The target is a plasmid stabilization system protein from Myxococcota, or possibly one domain of it: MRLRFHPLARIEYVEAIVYLEQRREGYGERFEAEVDAVLDRARHFPRSGAQVPGFPSQVDVRAFPLRVFRYTLMVGFEGDSAVVYAVAHQQRRPSYWKDRA

The starting binder is a 125-residue nanobody: EVQLVESGGGLVQPGGSLRLSCAASRFTSSILWMYWVRQAPGKGLEWVSEIEPDENTKKYPDSVKGRFTISRDNAKNTLYLQMNSLRPEDTAVYYCAALARVRRRSGSYIWVYYRGQGTLVTVSS

In silico complex, binder last:
């Protein structure tokens, strides 16, 4: 399964890394490691994420929260492809990213 | 420290064209993705275009596809946005942005995000 980032999700991902590293040295690398693990699980087990309603039937959008950091990865699945639509801090409005899909 | 400086904004009539430029003051080969993003008054950031280091892989949202063209000149460390068929809803502050993967002295890599201060584009009669 091919996985890519939406451009705004890639910006959010890097912004999160920079923010966390400023909080504590090494947190950026730990965040990257947790995101890699969550995305690996999402590629192998797409249905392990909570389904997000409001999308066409061809696109299955799932939420994958991180355990350590207060972020959720919003991933859409279509065929053998996956797109990360958001790297969302959990304090943000739940649907701010939905028009990216 | 890398600084991104945008230029080329201004007032233009609907249907007109503008070309935005973004120059890096100090540039490293670590810059990977470059972007144009914009913010209309009272609205959040909207992604406008992305270009990869190969200078050929370009992406646009439907709102600007076919009207806007991103390009980059890696030798000059300069990013461009050609905006054609401008509409009043294109009125915004336009920002150049870059994502870089920088090697620390320890040998590990970190992500760095650069964004300029923006250039205003007003599309109005």
């Amino acid at each position: 399964m091919r996985l890519r980032f939406h451009p705004l999700a890639r910006i959010e991902y890097v912004e999160a890394i920079v923010y966390l590293e400023q909080r504590r040295e090494g947190y950026g690398e730990r965040f990257e490691a947790e995101v890699d693990a969550v995305l690996d699980r999402a590629r192998h087990f797409p249905r392990s994420g909570a389904q997000v309603p409001g999308f066409p039937s061809q696109v299955d959008v799932r939420a994958f929260p991180l355990r350590v950091f207060r972020y959720t990865l919003m991933v859409g699945f279509e065929g053998d492809s996956a797109v990360v639509y958001a790297v969302a801090h959990q304090q943000r409005r739940p649907s701010y990213w939905k028009d990216r899909a | 420290e890398v600084q991104l400086v945008e230029s080329g904004g201004g007032l233009v009539q609907p249907g007109g064209s503008l070309r935005l430029s973004c120059a890096a003051s100090r540039f490293t080969s670590s810059i990977l993705w470059m972007y144009w993003v914009r913010q209309a008054p009272g609205k959040g950031l909207e992604w406008v275009s992305e270009i990869e280091p190969d200078e050929n892989t370009k992406k646009y949202p439907d709102s600007v596809k076919g009207r806007f063209t991103i390009s980059r000149d890696n030798a000059k460390n300069t990013l461009y946005l050609q905006m054609n068929s401008l509409r009043p809803e294109d009125t915004a502050v336009y920002y150049c942005a870059a994502l870089a993967r920088v090697r620390r002295r320890s040998g590990s890599y970190i992500w760095v995000y650069y964004r300029g201060q923006g250039t205003l584009v007003t599309v109005s009669s």

The site is largely helical. Target Pro7, Leu8, Ile11, Val14 and Ile17 form a hydrophobic surface, accompanied by the charged Arg10, Glu21, Glu29 and Glu32. The binder's CDR1, CDR2 and framework Trp47 cover the region from target Pro7 to Ile11, while CDR3 extends over Val14 and Ile17 to the glutamates. Residues are numbered sequentially along each chain, not by an antibody scheme. All structures and binding effects described here are computed, not measured in the laboratory.

Following L99D+S108R, the binder is predicted to bind less tightly than the starting design, which remains the current lead. In CDR3, Leu99 originally rests against target Arg10, Ile11 and Val14, and Ser108 hydrogen-bonds to target Glu29. The variant cannot be placed reliably on the target, so its contacts are unknown. Burying a carboxylate beside hydrophobic side chains is a plausible cost, but the effects of the two substitutions cannot be separated.

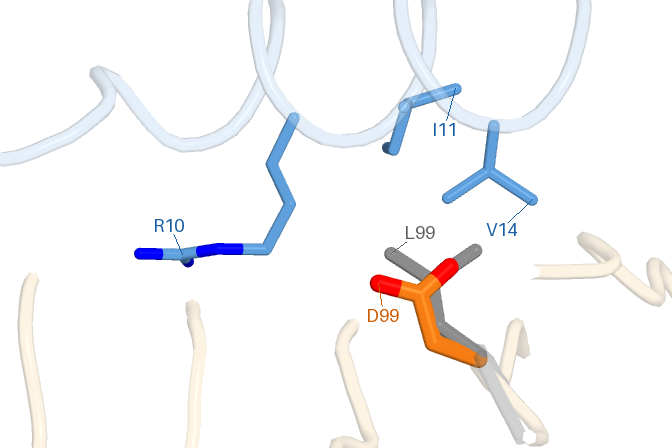
L99D, with the variant laid onto the earlier design's pose, shows the old side chain in gray, the new one in orange and target Arg10, Ile11 and Val14 in blue. Each close-up shows one of several predicted models, with close polar atoms joined by dashes; the description keeps to bonds found in a majority of the models.

For Y35G, the computed consequence is that binding worsens, and the current lead is unchanged. Tyr35 in CDR1 lies against target Pro7 and Ile11 and hydrogen-bonds to Arg10. Glycine has no side chain with which to do either. The variant gives no dependable model of the complex, but the loss of this hydrophobic and polar contact is a likely cause.

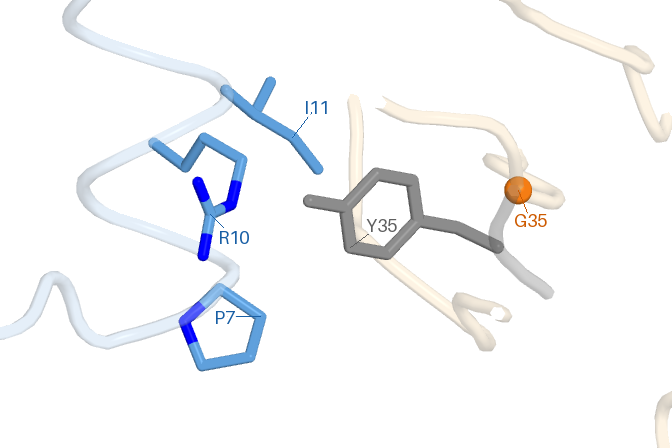
Y35G is shown with target Pro7, Arg10 and Ile11.

If we introduce W33Y, we expect tighter binding, and this variant becomes the current lead. At this CDR1 position both tryptophan and tyrosine lie against target Arg10, and an aromatic face is generally a good partner for arginine. Elsewhere, binder Ile110 gains contact with target Ile17 and Gly28. The benefit may therefore come from a change in how CDR3 sits rather than from the ring itself.

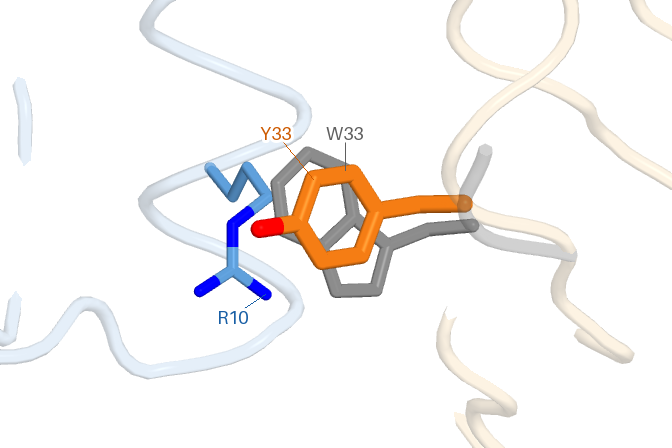
W33Y is shown with target Arg10.

The Y113L variant's modelled engagement with the target strengthens, and the substitution is carried forward with W33Y. Tyr113 in CDR3 sits against target Ile11 and Glu15, whereas leucine only grazes Val14, Glu15 and Val18. A smaller aliphatic side chain may be easier to accommodate beside this helix, but such light contacts do not by themselves explain the gain.

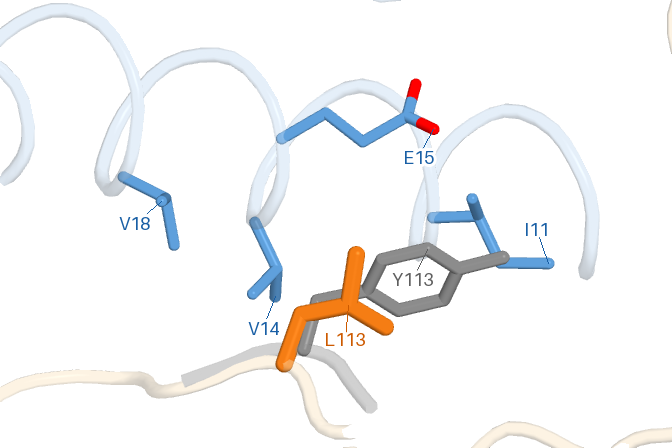
Y113L is shown with target Ile11, Val14, Glu15 and Val18.

The complex with the E50Y+R101N variant is predicted to be far weaker than that of the current lead, and neither substitution is kept. Glu50 in CDR2 touches target Pro7 and forms a salt bridge with Arg10, while Arg101 in CDR3 pairs with target Glu32. No reliable binding geometry emerges for the variant. Both replacements remove a complementary charge, and tyrosine also adds bulk, so either or both could be responsible.

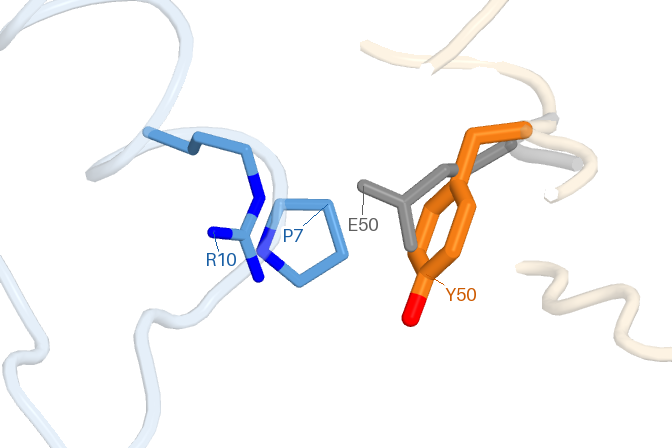
E50Y, with the variant laid onto the earlier design's pose, is shown with target Pro7 and Arg10.

Against the current lead, Y33W is predicted to leave binding about the same, so Tyr33 stays. In the current lead, Tyr33 both leans on target Arg10 and hydrogen-bonds to it, and tryptophan keeps only the packing. The hydrogen bond thus appears to add little, and the earlier advantage of tyrosine is not evident in this background, which includes Leu113.

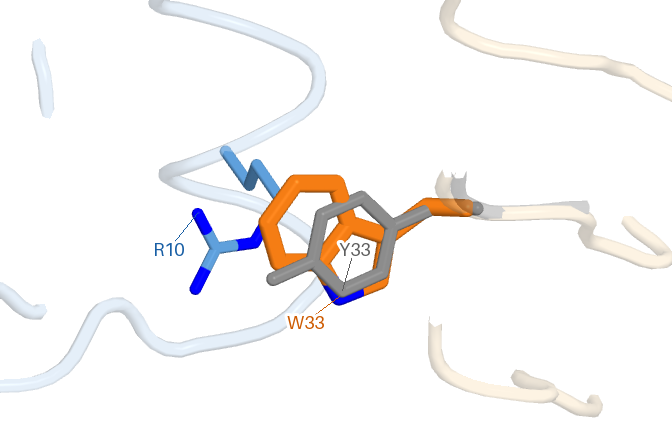
Y33W is shown with target Arg10.

Following Y33Q, the binder is expected to hold the target less tightly, and the substitution is not retained. Glutamine makes no persistent contact in place of those between Tyr33 and target Arg10. Binder Glu50 also loses its contact with target Pro7 and its salt bridge with Arg10. A potentially repulsive approach of binder Lys59 to target Arg4 disappears too, evidently without compensating. A flexible polar side chain seems a poor replacement for the ring.

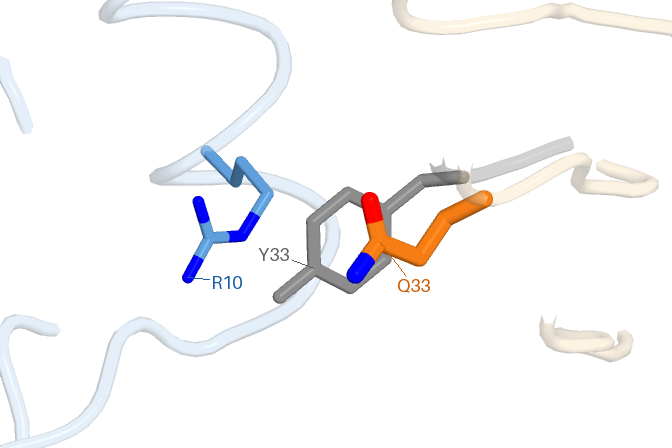
Y33Q is shown with target Arg10.

For R101N+W111L, the prediction is that binding worsens greatly, and the current lead stands. These CDR3 substitutions remove the charge that pairs with target Glu32 and the broad indole that covers target Tyr13, Val14 and Ile17. The variant's position on the target is uncertain, but leucine would offer that patch less surface. Both variants containing R101N fare very poorly, which casts suspicion on that substitution without isolating it.

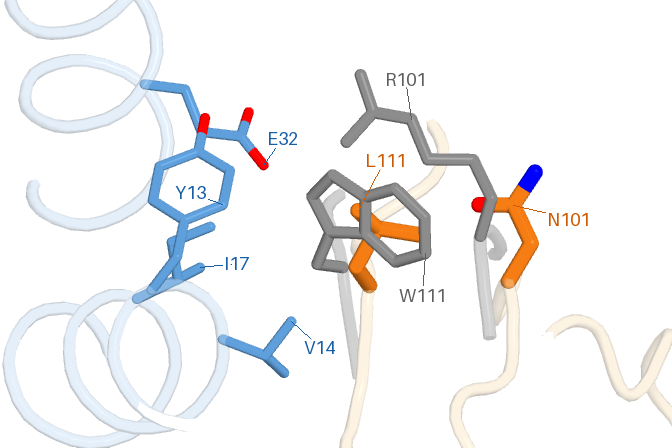
R101N+W111L is shown with target Tyr13, Val14, Ile17 and Glu32.

Introducing P53V+L99I gives tighter predicted binding, and both substitutions enter the current lead. Position 53 in CDR2 has no lasting contact with the target as either proline or valine. Leu99 touches target Arg10 and Val14 in the preceding lead, and Ile99 reaches Ile11 as well. The β-branched side chain may fit this helical surface better, although an indirect effect of Val53 on its loop cannot be excluded.

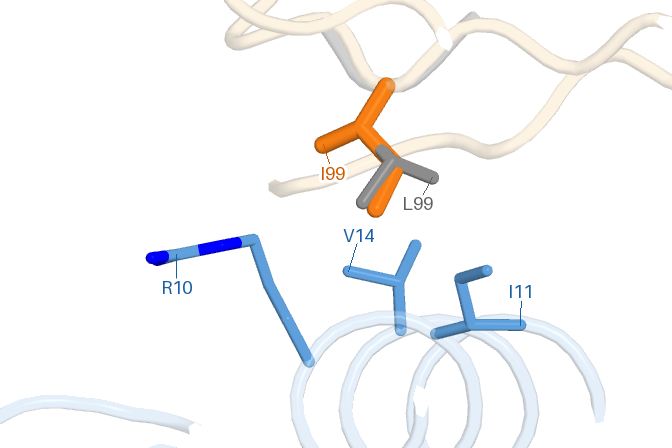
L99I is shown with target Arg10, Ile11 and Val14.

The L32K variant's engagement with the target is computed to intensify, making it the current lead. Neither leucine nor lysine at this CDR1 position keeps in contact with the target, so the contacts do not explain the result. An effect on loop conformation, or a longer-range attraction to the target's acidic residues, is possible but unconfirmed.

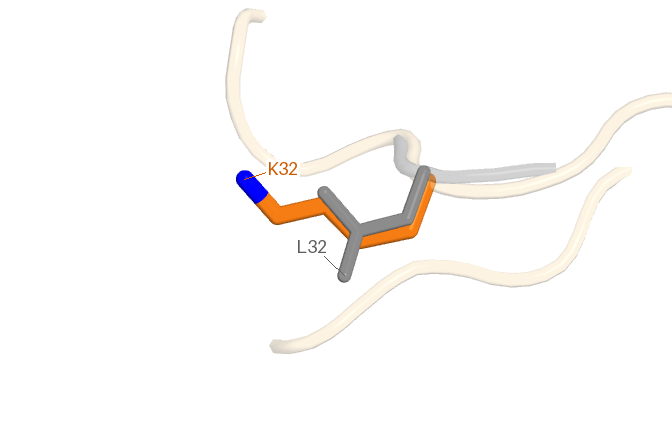
L32K is shown with no target residue close enough to be drawn.

The modelled complex with the S108N variant is about as tight as that of the current lead, and Ser108 is retained. The serine's hydrogen bond to target Glu29 gives way to simple packing by asparagine, while binder Arg104 gains a salt bridge with target Glu25. Either these changes offset one another, or neither contributes much.

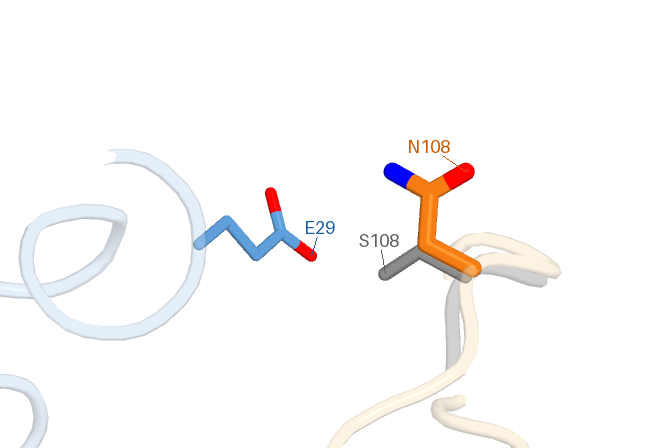
S108N is shown with target Glu29.

Against the current lead, which now includes Lys32, Val53 and Ile99, Y33W is predicted to give an essentially unchanged binder and is not adopted. Tryptophan again lies against target Arg10 without the hydrogen bond that tyrosine makes. The agreement between two backgrounds suggests that the aromatic surface matters more than the hydroxyl group.

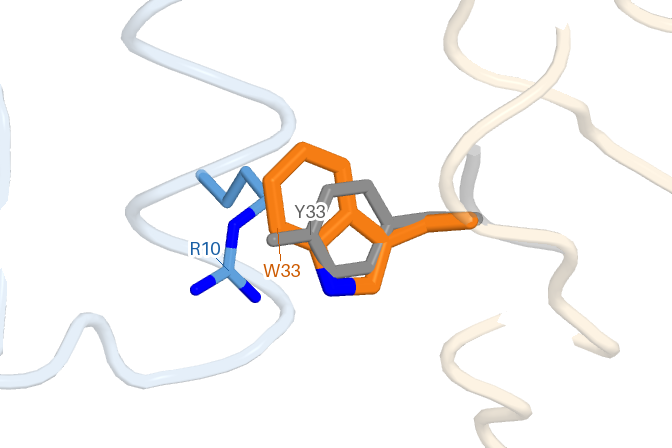
Y33W is shown beside target Arg10.

Following I99W, the binder is predicted to bind far less tightly, and Ile99 stays. Isoleucine fits against target Arg10, Ile11 and Val14, whereas the tryptophan variant yields no trustworthy arrangement of the complex. The indole is probably too large for this space and may keep neighbouring binder residues from settling onto the helix.

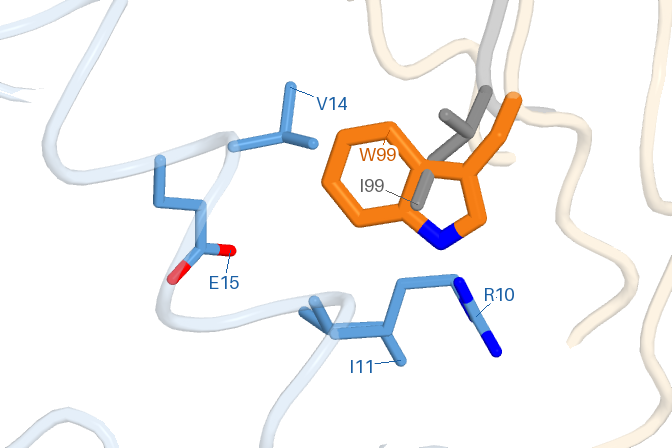
I99W is shown with target Arg10, Ile11, Val14 and Glu15.

For I99G, computed binding worsens sharply, and the current lead is kept. Glycine maintains none of isoleucine's contacts with target Arg10, Ile11 and Val14. Salt bridges appear between binder Glu50 and target Arg10 and between binder Arg104 and target Glu25, but they do not make up the loss. Together with I99W, this suggests that position 99 needs a hydrophobic side chain of intermediate size.

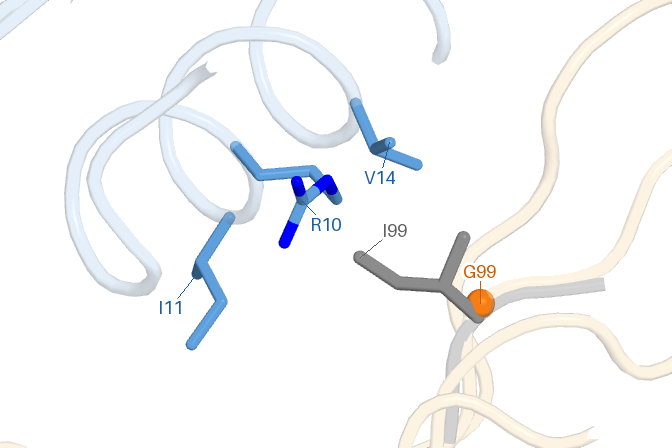
I99G is shown with target Arg10, Ile11 and Val14.

If we introduce I110N, we expect looser binding, so the substitution is not carried forward. Ile110 in CDR3 rests on target Ile17 and Glu21, while asparagine forms no stable contact. Because the two side chains are broadly similar in size, the likely cause is polarity: an amide is poorly suited to Ile17 and to the aliphatic part of Glu21.

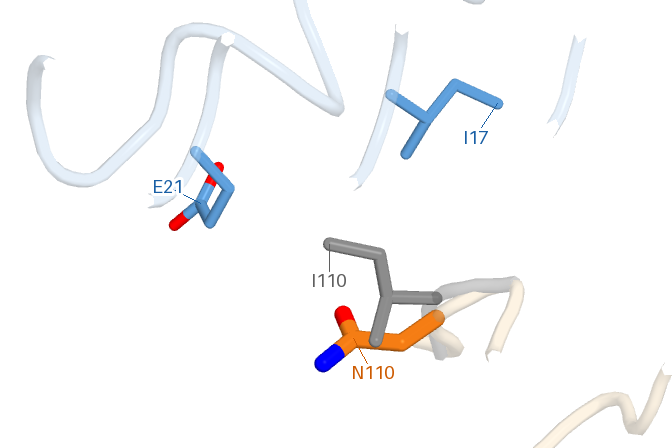
I110N is shown with target Ile17 and Glu21.

The Y33D variant's predicted engagement with the target fades, and Tyr33 remains. Aspartate could in principle pair with target Arg10, yet it replaces the tyrosine's packing and hydrogen bond with no sustained contact. Binder Glu50 also loses touch with target Pro7, as does binder Ile99 with target Ile11. As with Y33Q, removing the ring appears to disturb nearby packing, and a complementary charge does not prevent this.

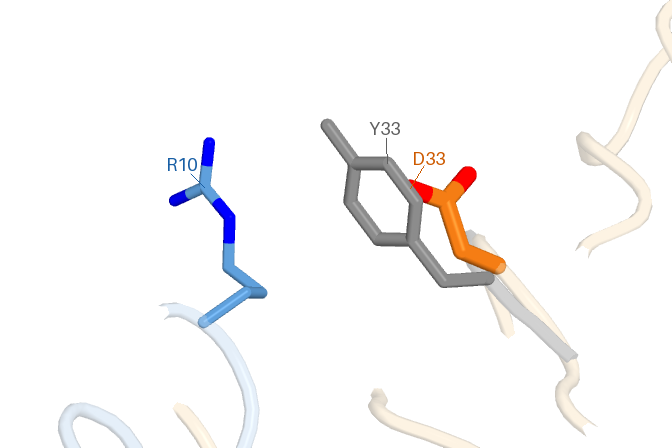
Y33D is shown with target Arg10.

The complex with the R104S variant is computed to be about as tight as that of the current lead, which keeps Arg104. This CDR3 arginine forms salt bridges with target Glu21 and Glu29, whereas serine only brushes Glu29. These ion pairs apparently add little net stability, perhaps because their attraction is offset by the cost of shedding water and ordering a long side chain.

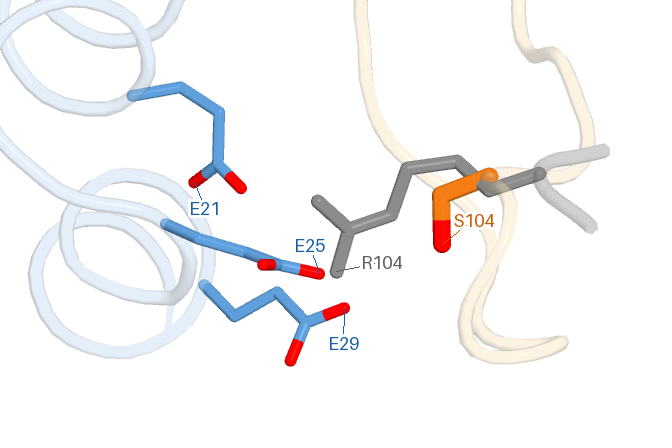
R104S is shown with target Glu21, Glu25 and Glu29.

Against the current lead, V102I is predicted to leave affinity about unchanged, and Val102 is retained. Although this position lies in CDR3 beside binder Arg101, neither valine nor isoleucine engages the target consistently. The extra carbon presumably finds no target surface to cover.

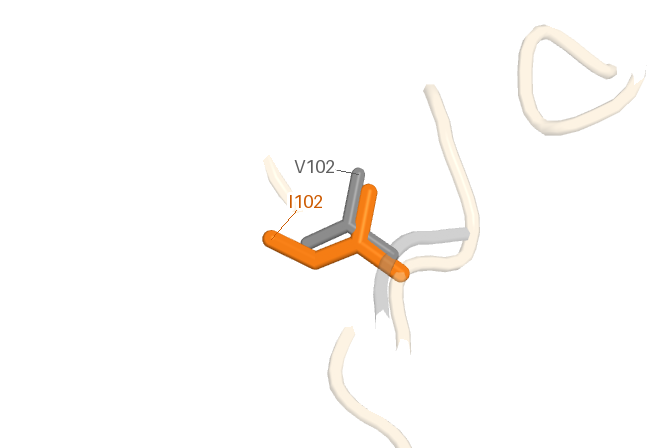
V102I is shown with no target residue near enough to be drawn.

Following V112L, the binder is expected to bind about as tightly as the current lead, and the substitution is not kept. Both side chains at this CDR3 position make only glancing contact with target Val14 and Val18. The position seems to lie at the margin of the hydrophobic surface, where a conservative exchange has little effect.

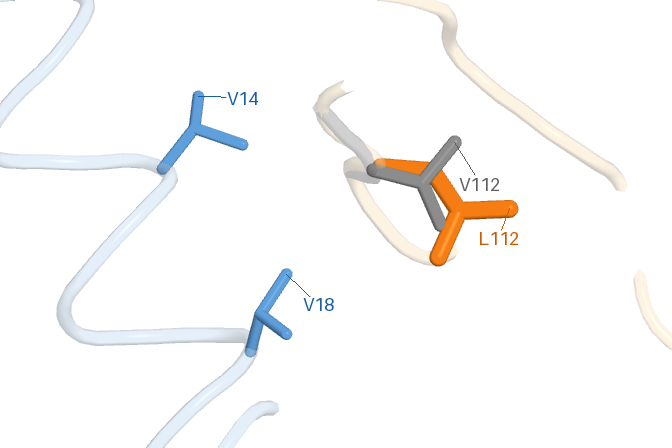
V112L is shown with target Val14 and Val18.

The best design overall carries L32K+W33Y+P53V+L99I+Y113L and is predicted to bind far better than the starting nanobody: EVQLVESGGGLVQPGGSLRLSCAASRFTSSIKYMYWVRQAPGKGLEWVSEIEVDENTKKYPDSVKGRFTISRDNAKNTLYLQMNSLRPEDTAVYYCAAIARVRRRSGSYIWVLYRGQGTLVTVSS

Its interface is modelled with confidence. Binder Tyr33 lies against target Arg10 and hydrogen-bonds to it. Binder Tyr35, Trp47 and Glu50 gather around target Pro7, with Tyr35 also reaching target Ile11 and Trp47 reaching target His6 and Leu8. In CDR3, Ile99 covers target Arg10, Ile11 and Val14, Ile110 meets target Ile17 and Glu21, and Trp111 spans target Tyr13, Val14, Ile17 and Glu32. Binder Arg101 pairs with target Glu32, and binder Arg104 with target Glu21 and Glu29, the latter also hydrogen-bonded to binder Ser108. Target Glu15 contacts binder Leu113 and forms a salt bridge with framework Arg115.

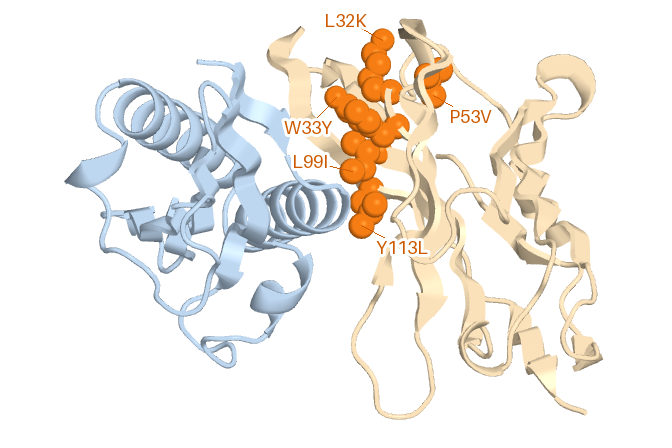
The whole final complex is shown with the target in pale blue, the binder in pale orange and the side chains that differ from the start as orange spheres.

For this target, the predictions favor a binder that fits closely over the helical surface from Pro7 to Ile17. On the binder, this means an aromatic residue at position 33, either tyrosine or tryptophan, a retained tyrosine at 35, a medium-sized aliphatic residue such as isoleucine at 99, and a hydrophobic residue at 110. They also favor keeping binder Glu50, Arg101 and Trp111, although the evidence comes only from paired substitutions. Binder Lys32 and Leu113 are favored for reasons the contacts leave unclear, and Val53 is supported only together with Ile99. Binder positions 102, 104, 108 and 112 tolerate the replacements examined. The changes to avoid are exchanging the ring at 33 for a non-aromatic polar or acidic side chain, placing glycine at 35 or 99, crowding 99 with tryptophan, and making 110 polar.